The target is an ankyrin repeat-containing protein from Actinomycetes, and the binder is a nanobody (VHH) of 123 residues. The site spans several of the target's helices and the loops beside them.

Target sequence: MTDMTPAHRAVEMEDLQALRDLLDGGADIHEEYGGLSLLHHAIDVEIDGHNQTGDPLHVDTTAYLLARGADPTRRSGAGTGVSAETTASVAGHWLATCLIEDWKRSHPDGQPDELGR

Starting nanobody: QLQLVESGGGLVQAGGSLRLSCTASGFQPSMGWFRQGPGKEREFVASIKVINGKTNYADSVKGRFTISRDNAKNTLYLQMNSLKSEDTAVYYCAASFIPGIIFNDPNDPYLYWGKGTRVTVSS

Residues are numbered sequentially along each chain, not by an antibody scheme. All structures and binding outcomes here are computed, not measured.

The site offers both acidic and nonpolar surfaces. At the start, binder Lys49 forms salt bridges with target Asp44 and Asp48, and binder Lys54 also pairs with Asp48. Hydrogen bonds join binder Asn52 to target Glu12, and the backbone of binder Gly100 to target Asp44. Binder Pro29, Ile51 and Pro99 gather around target Leu36, while binder Phe27 rests on target Gly34. Binder Phe97, Ile98 and Tyr110 lie along the target's stretch from Thr80 to Val90.

Each mutant is made from, and compared with, the best design so far, called the parent. Changes are always in the binder.

## Mutant 1: positions 97 and 110

Predicted binding to the target under Phe97→Gln/Tyr110→Asn is improved. Phe97 lies against the target loop of Thr80, Gly81 and Val82, whereas glutamine hydrogen-bonds to the backbone of Thr80. Tyr110 covers target Thr86 and Val90, but the shorter asparagine only grazes Val90. Elsewhere, binder Phe27 gains contact with target Gly35, Leu36 and Ser76.

An amide plausibly suits a loop with accessible backbone, but the changes arrive together, so neither can take the credit alone. Both are carried forward.

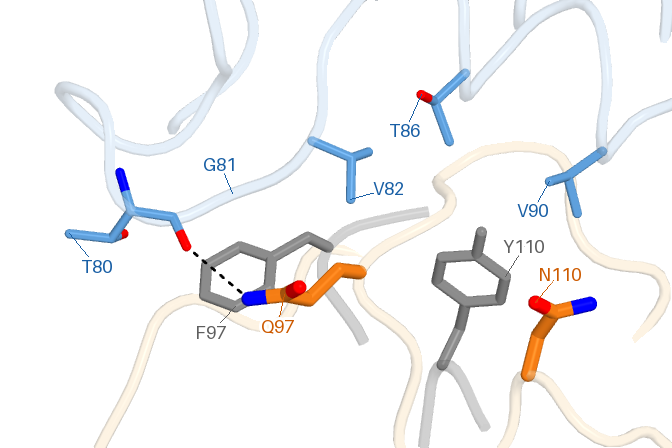
Phe97→Gln/Tyr110→Asn beside target Thr80, Gly81, Val82, Thr86 and Val90, with old side chains gray, new ones orange and target residues blue. Each close-up shows one of several predicted models, with close polar atoms joined by dashes; only those that persist from model to model count as bonds in the text.

## Mutant 2: position 99

The Pro99→Ala mutant's modelled grip on the target is tighter than before. Proline touches target Leu36, Asp44 and Thr87, and alanine keeps Leu36 and Asp44 while letting go of Thr87. A methyl group seems to be enough here, and removing proline's ring may let the binder's loop settle more comfortably. This mutant becomes the parent.

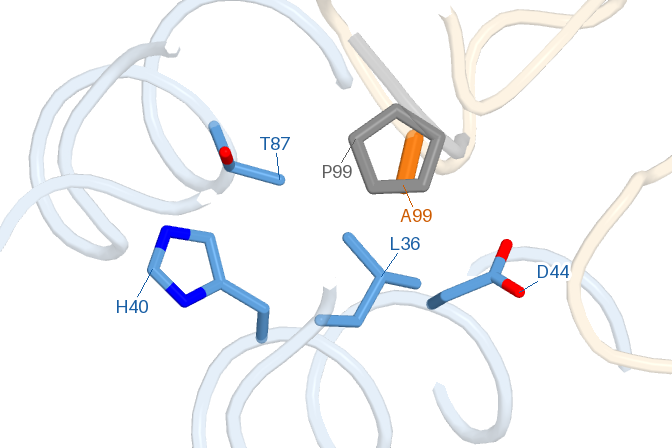
Pro99→Ala with target Leu36, His40, Asp44 and Thr87.

## Mutant 3: position 51

Ile51→Leu is predicted to make the binder inferior to the parent. Isoleucine sits against target Tyr33, Leu36 and His41. Leucine retains these neighbours and also reaches target Met4, so lost contact is not the explanation. The side chains are isomers, and isoleucine's branch near the backbone may simply fit this patch better. Ile51 stays.

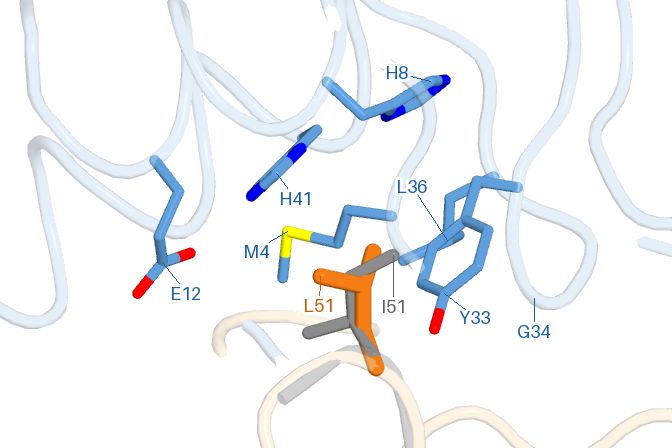
Ile51→Leu among target Met4, Tyr33, Leu36 and His41.

## Mutant 4: position 110

Adding Asn110→Gly to the binder is expected to make binding weaker. Asparagine only brushes target Val90, and glycine has no lasting contact with the target. So faint a contact hardly explains the result, although glycine's extra backbone freedom could make the loop costlier to order on binding. The parent keeps Asn110.

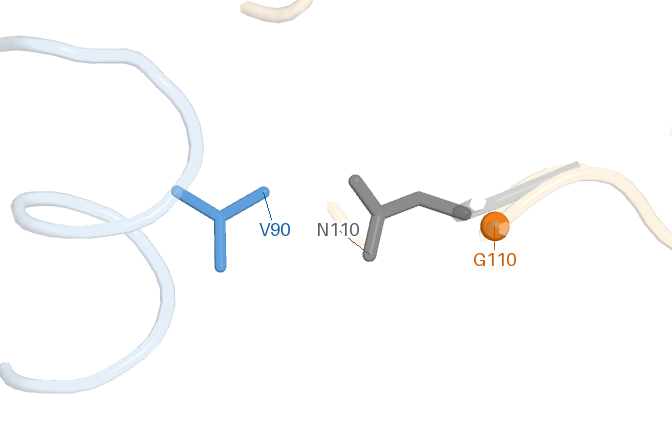
Asn110→Gly near target Val90.

## Mutant 5: position 51

In the Ile51→Trp mutant, the binder's computed hold on the target is far weaker. Tryptophan still meets target Tyr33, Leu36 and His41, and extends to target Asp44. The large indole probably crowds a patch that isoleucine already fills, which would explain why touching more of the target does not help. The change is dropped.

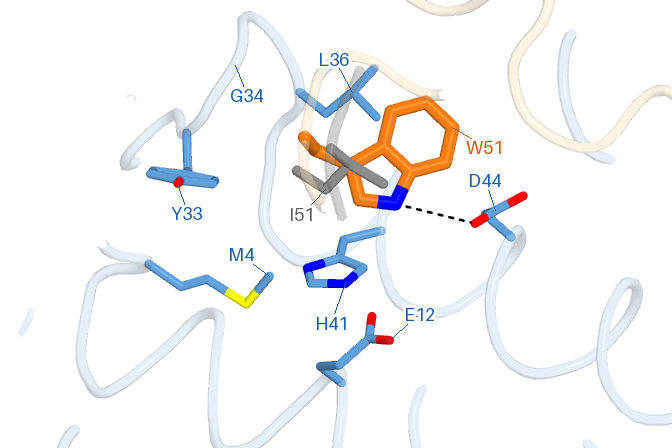
Ile51→Trp with target Tyr33, Leu36, His41 and Asp44.

## Mutant 6: position 29

Under Pro29→Ala, binding to the target is predicted to improve. In the parent, Pro29 only skims target Leu36, and alanine makes no persistent contact. Meanwhile binder Phe27 gains target Gly81, and binder Gln97 loses its hydrogen bond to the backbone of target Thr80.

The benefit may be indirect, with the loss of a rigid proline letting nearby Phe27 seat itself better. Ala29 joins Gln97, Ala99 and Asn110 in the new parent.

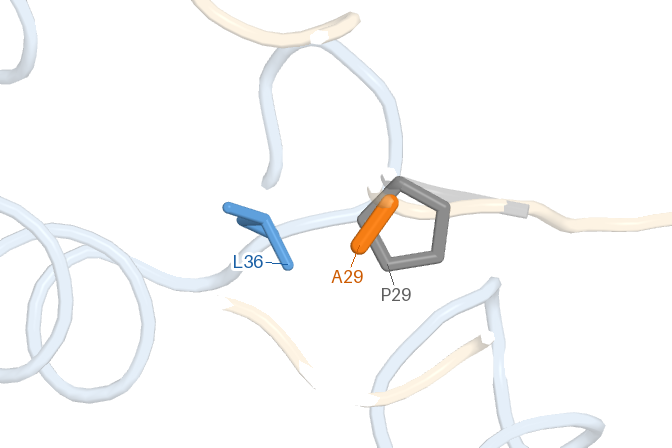
Pro29→Ala near target Leu36.

## Mutant 7: position 28

The Gln28→Thr mutant's predicted grip is no tighter or looser than before. Glutamine has no stable partner on the target, and threonine makes only glancing contact with target Gly34. The position appears to lie at the rim of the interface, where neither side chain contributes much. The parent is unchanged.

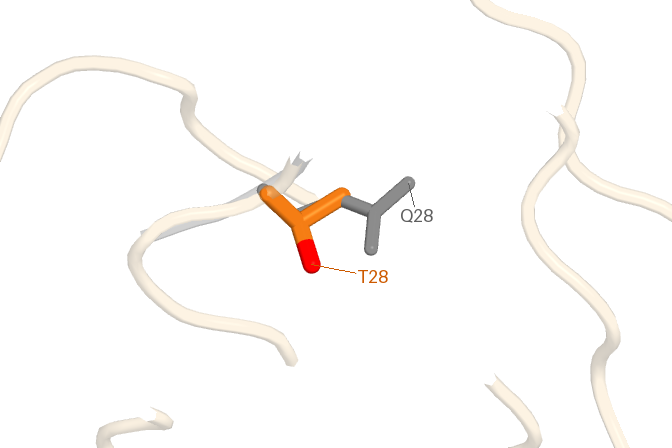
Gln28→Thr, with no target residue close enough to be drawn.

## Mutant 8: position 99

In modelled binding, Ala99→Tyr makes the binder far inferior to the parent. Tyrosine touches target Leu36 and Asp44, just as alanine does, but other contacts suffer. Binder Phe27 comes away from target Leu36 and Ser76, and binder Asn52 no longer nestles against target Glu12. This suggests that the ring can be accommodated only by shifting the binder on the site. Ala99 is kept.

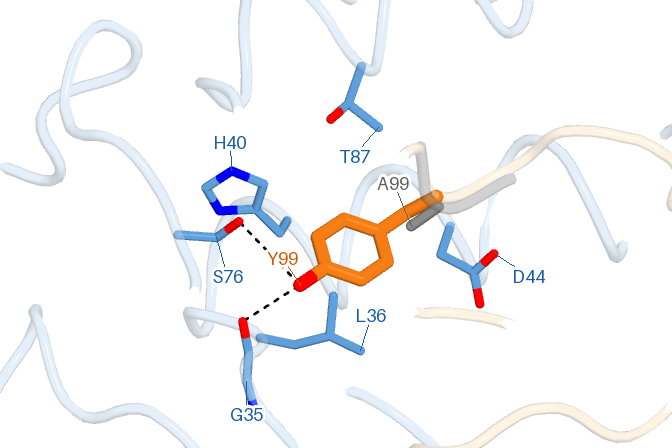
Ala99→Tyr among target Leu36, His40, Asp44, Ser76 and Thr87.

## Mutant 9: position 99

Introducing Ala99→His is expected to make binding much weaker. Histidine keeps alanine's contacts with target Leu36 and Asp44, adds target His40 and Thr87, and hydrogen-bonds to Asp44 and the backbone of His40. Binder Ile98 also gains target Thr87, while binder Ile102 loses target Asn51.

The contacts alone would suggest a gain. Read alongside proline and tyrosine, however, the result points to a tight space in which new hydrogen bonds cannot repay the cost of bulk. Alanine stays.

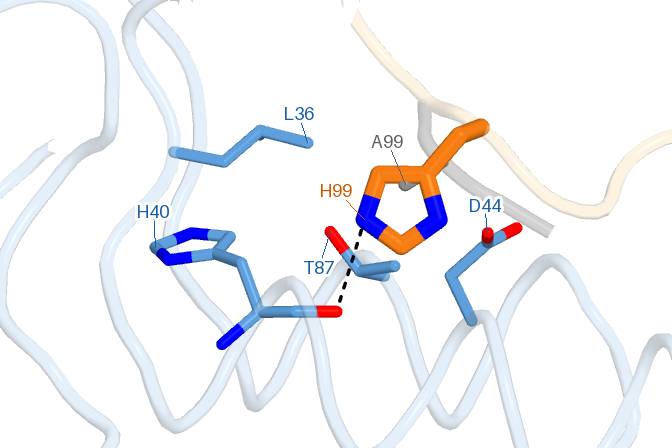
Ala99→His with target Leu36, His40, Asp44 and Thr87.

## Mutant 10: position 27

In the Phe27→Tyr mutant, the predicted hold on the target is about the same. Phenylalanine lies across target Gly35, Leu36, Ser76, Gly77 and Gly81, and tyrosine keeps all but Leu36. Glycine-rich loops expose backbone on which a flat ring can rest, and either ring seems to serve. The hydroxyl brings no evident benefit, and Phe27 remains.

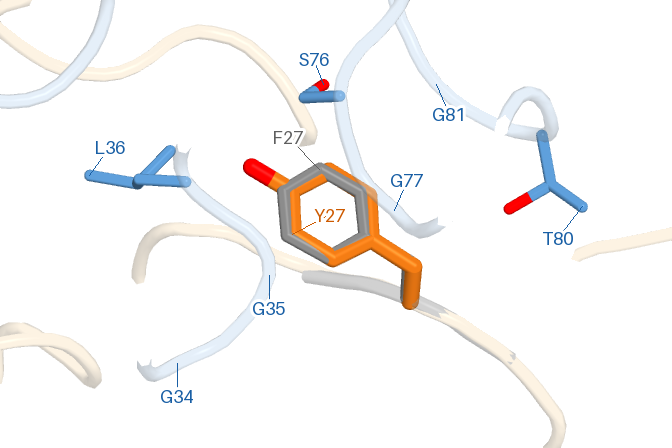
Phe27→Tyr against target Gly35, Leu36, Ser76, Gly77 and Gly81.

## Mutant 11: position 52

Computed binding under Asn52→Tyr is impaired. Asparagine both touches and hydrogen-bonds to target Glu12. Tyrosine leans on Glu12 and target Met4 without that bond, and the salt bridge between binder Lys49 and target Asp48 also disappears. The added nonpolar contact is apparently a poor trade for these polar interactions, so the parent retains Asn52.

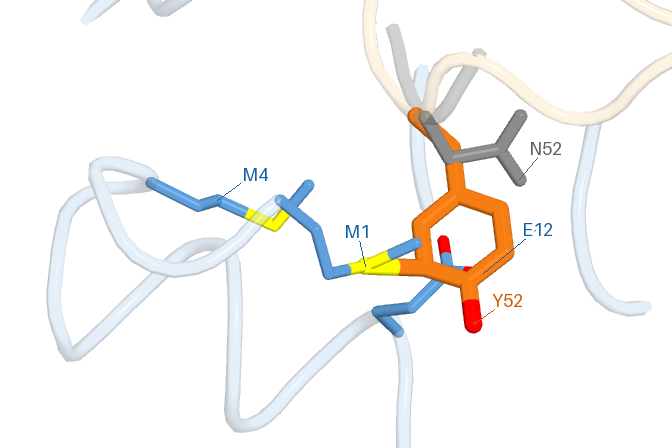
Asn52→Tyr beside target Met1, Met4 and Glu12.

## Mutant 12: positions 51 and 97

The Ile51→Glu/Gln97→Ser mutant's modelled grip is far looser than before. Glutamate keeps isoleucine's contacts with target Leu36 and His41, loses target Tyr33, and brings a negative charge close to target Glu12 and Asp44. Gln97 lightly touches target Ser76, Thr80, Gly81 and Val82, of which serine brushes only Ser76 and Val82.

Charge repulsion is a likely contributor, but neither change is tested alone, so their shares are unknown. Both are discarded.

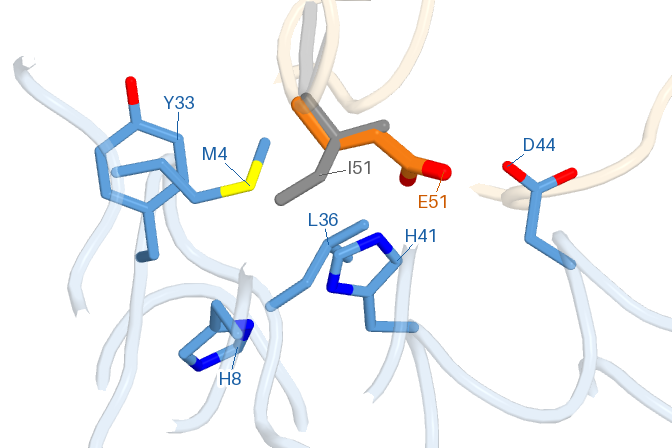
Ile51→Glu with target Tyr33, Leu36, His41 and Asp44.

## Mutant 13: position 100

As a binder, the Gly100→Trp mutant is predicted to be inferior to the parent. The backbone hydrogen bond to target Asp44 survives, and the indole reaches target Ile47, Asp48, Asn51 and Ala91. Binder Gln97 also regains its bond to the backbone of target Thr80.

In exchange, binder Ile98, Ala99 and Ile102 lose target Val82, Leu36 and Asn51, respectively. The large side chain seems to make its own contacts by lifting its neighbours away. Gly100 stays.

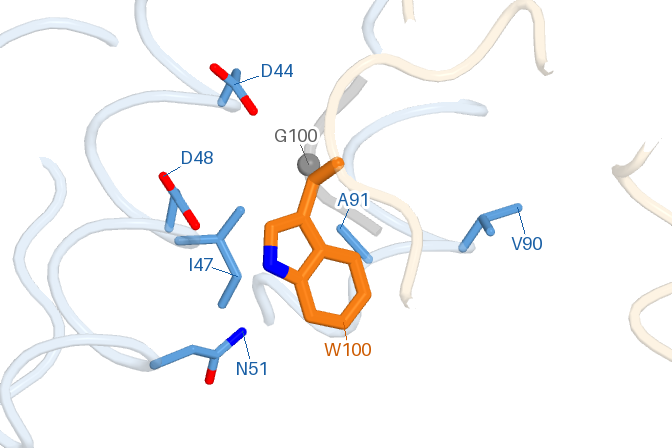
Gly100→Trp among target Asp44, Ile47, Asp48, Asn51 and Ala91.

## Mutant 14: position 54

Adding Lys54→Asn is expected to make no real difference to binding. Lysine forms a salt bridge with target Asp48 and lies along target Gln52, while asparagine holds on to neither. An exposed salt bridge often yields little net energy because water competes for both charges, and binder Lys49 may be partner enough for Asp48. The parent keeps Lys54.

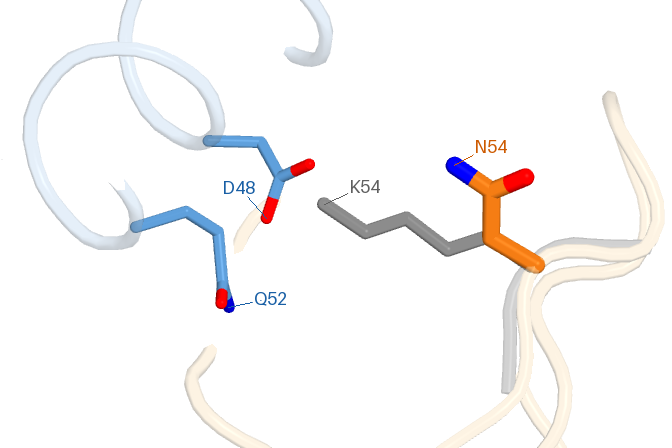
Lys54→Asn near target Asp48 and Gln52.

## Mutant 15: position 50

In the Val50→Ile mutant, the computed hold on the target is essentially unchanged. Both side chains just skim target Gly34, so the extra carbon finds nothing new to touch. Although it lies between binder Lys49 and Ile51, this residue seems to take little part in the interface. Val50 remains.

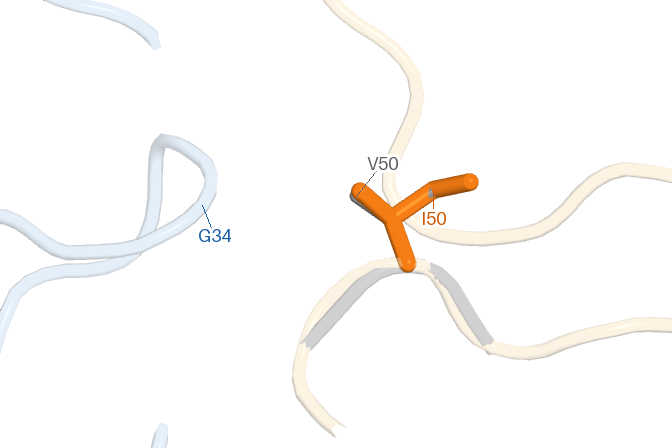
Val50→Ile beside target Gly34.

## Mutant 16: positions 98 and 110

Predicted binding under Ile98→Trp/Asn110→Ala is severely impaired. In the parent, Ile98 rests on target Val82 and Val90, and Asn110 grazes Val90. The mutant cannot be placed reliably on the target, so there are no new contacts to interpret. Tryptophan may be too large for the space by the valines, but its effect cannot be separated from the alanine's. Neither change is kept.

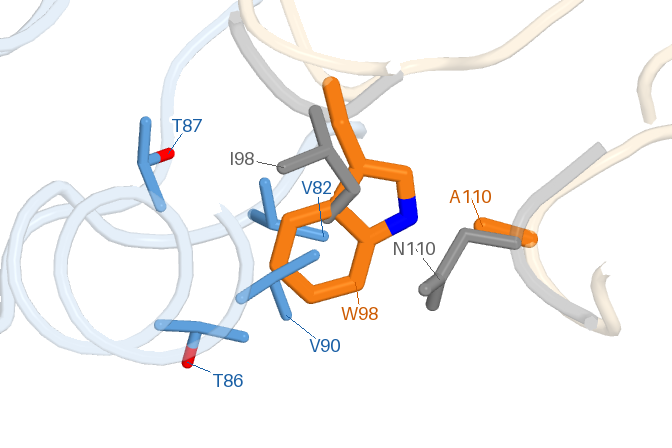
Ile98→Trp/Asn110→Ala with target Val82, Thr86, Thr87 and Val90.

## Mutant 17: position 110

Asn110→Phe leaves the binder on par with the parent in predicted binding. The ring turns asparagine's light touch on target Val90 into fuller nonpolar contact, to no net advantage. Since glycine fares worse here, having a side chain may matter more than how well it covers Val90. Asn110 is retained.

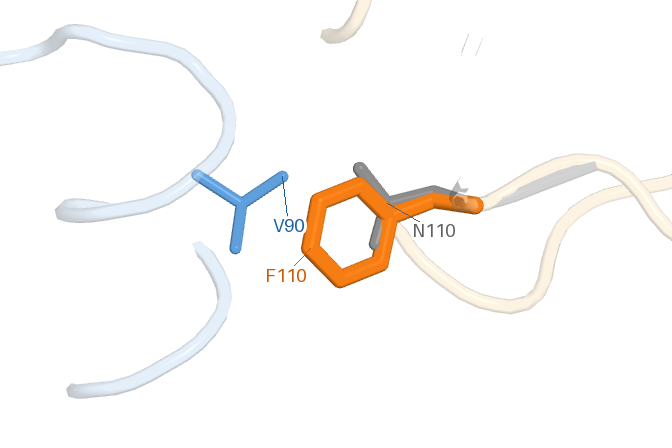
Asn110→Phe next to target Val90.

## Mutant 18: position 97

Introducing Gln97→His is expected to weaken binding. Glutamine lightly spans target Ser76, Thr80, Gly81 and Val82, whereas histidine presses on Gly81 and Val82. Elsewhere, binder Phe27 and Ala99 both lose target Leu36, and binder Asn52 sits less closely against target Glu12. A rigid ring on this loop may nudge the binder out of position where a flexible amide can adapt. Gln97 stays.

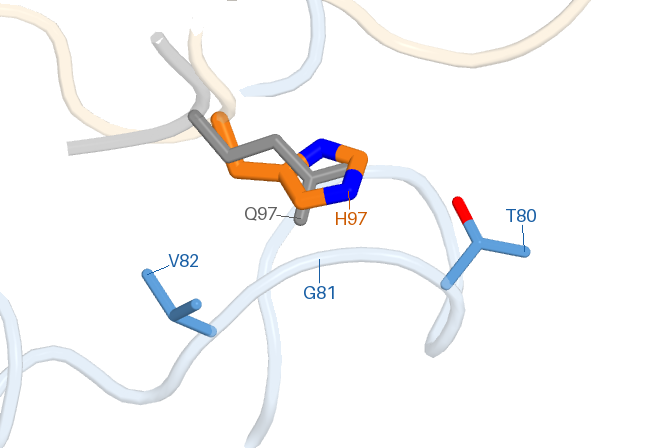
Gln97→His against target Thr80, Gly81 and Val82.

## The resulting design

The best design is mutant 6, which carries Pro29→Ala/Phe97→Gln/Pro99→Ala/Tyr110→Asn. It is predicted to bind far better than the starting nanobody, and its interface is modelled with confidence.

Final nanobody: QLQLVESGGGLVQAGGSLRLSCTASGFQASMGWFRQGPGKEREFVASIKVINGKTNYADSVKGRFTISRDNAKNTLYLQMNSLKSEDTAVYYCAASQIAGIIFNDPNDPNLYWGKGTRVTVSS

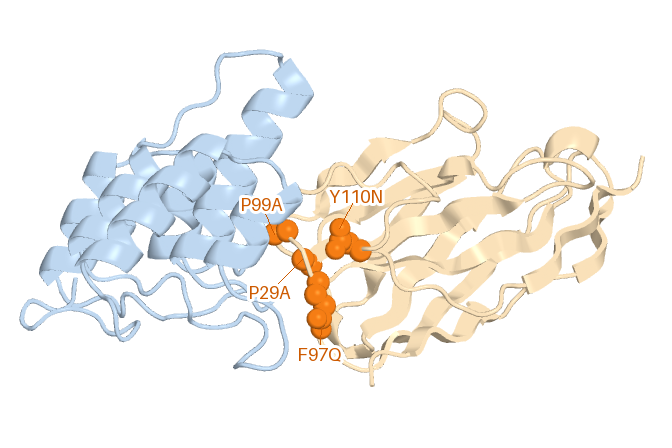
The whole final complex, with the target pale blue, the binder pale orange and the side chains that differ from the start as orange spheres.

## What this target wants

The predictions favor a close fit around target Leu36, supplied by an aromatic ring at binder position 27, isoleucine at 51 and a small alanine at 99. Binder Ile98 covers target Val82 and Val90, and binder Ile102 meets target Asn51, though neither is tested on its own.

Facing the target's acidic residues, the favored design keeps Asn52 bonded to target Glu12, the backbone of Gly100 bonded to target Asp44, and Lys49, never varied, paired with target Asp44 and Asp48. The salt bridge from binder Lys54 appears dispensable. At the edges of the interface, the predictions prefer alanine to proline at binder position 29 and glutamine to histidine at 97. They accept asparagine or phenylalanine at 110 and tolerate the modest changes tried at 28 and 50.

In the binder, they disfavor large rings at 51 and 99 most clearly, along with tyrosine at 52, tryptophan at 100, leucine at 51, glycine at 110 and, probably, negative charge near target Glu12 and Asp44. On this site, they favor side chains that leave their neighbours well seated over those that simply touch more of the target.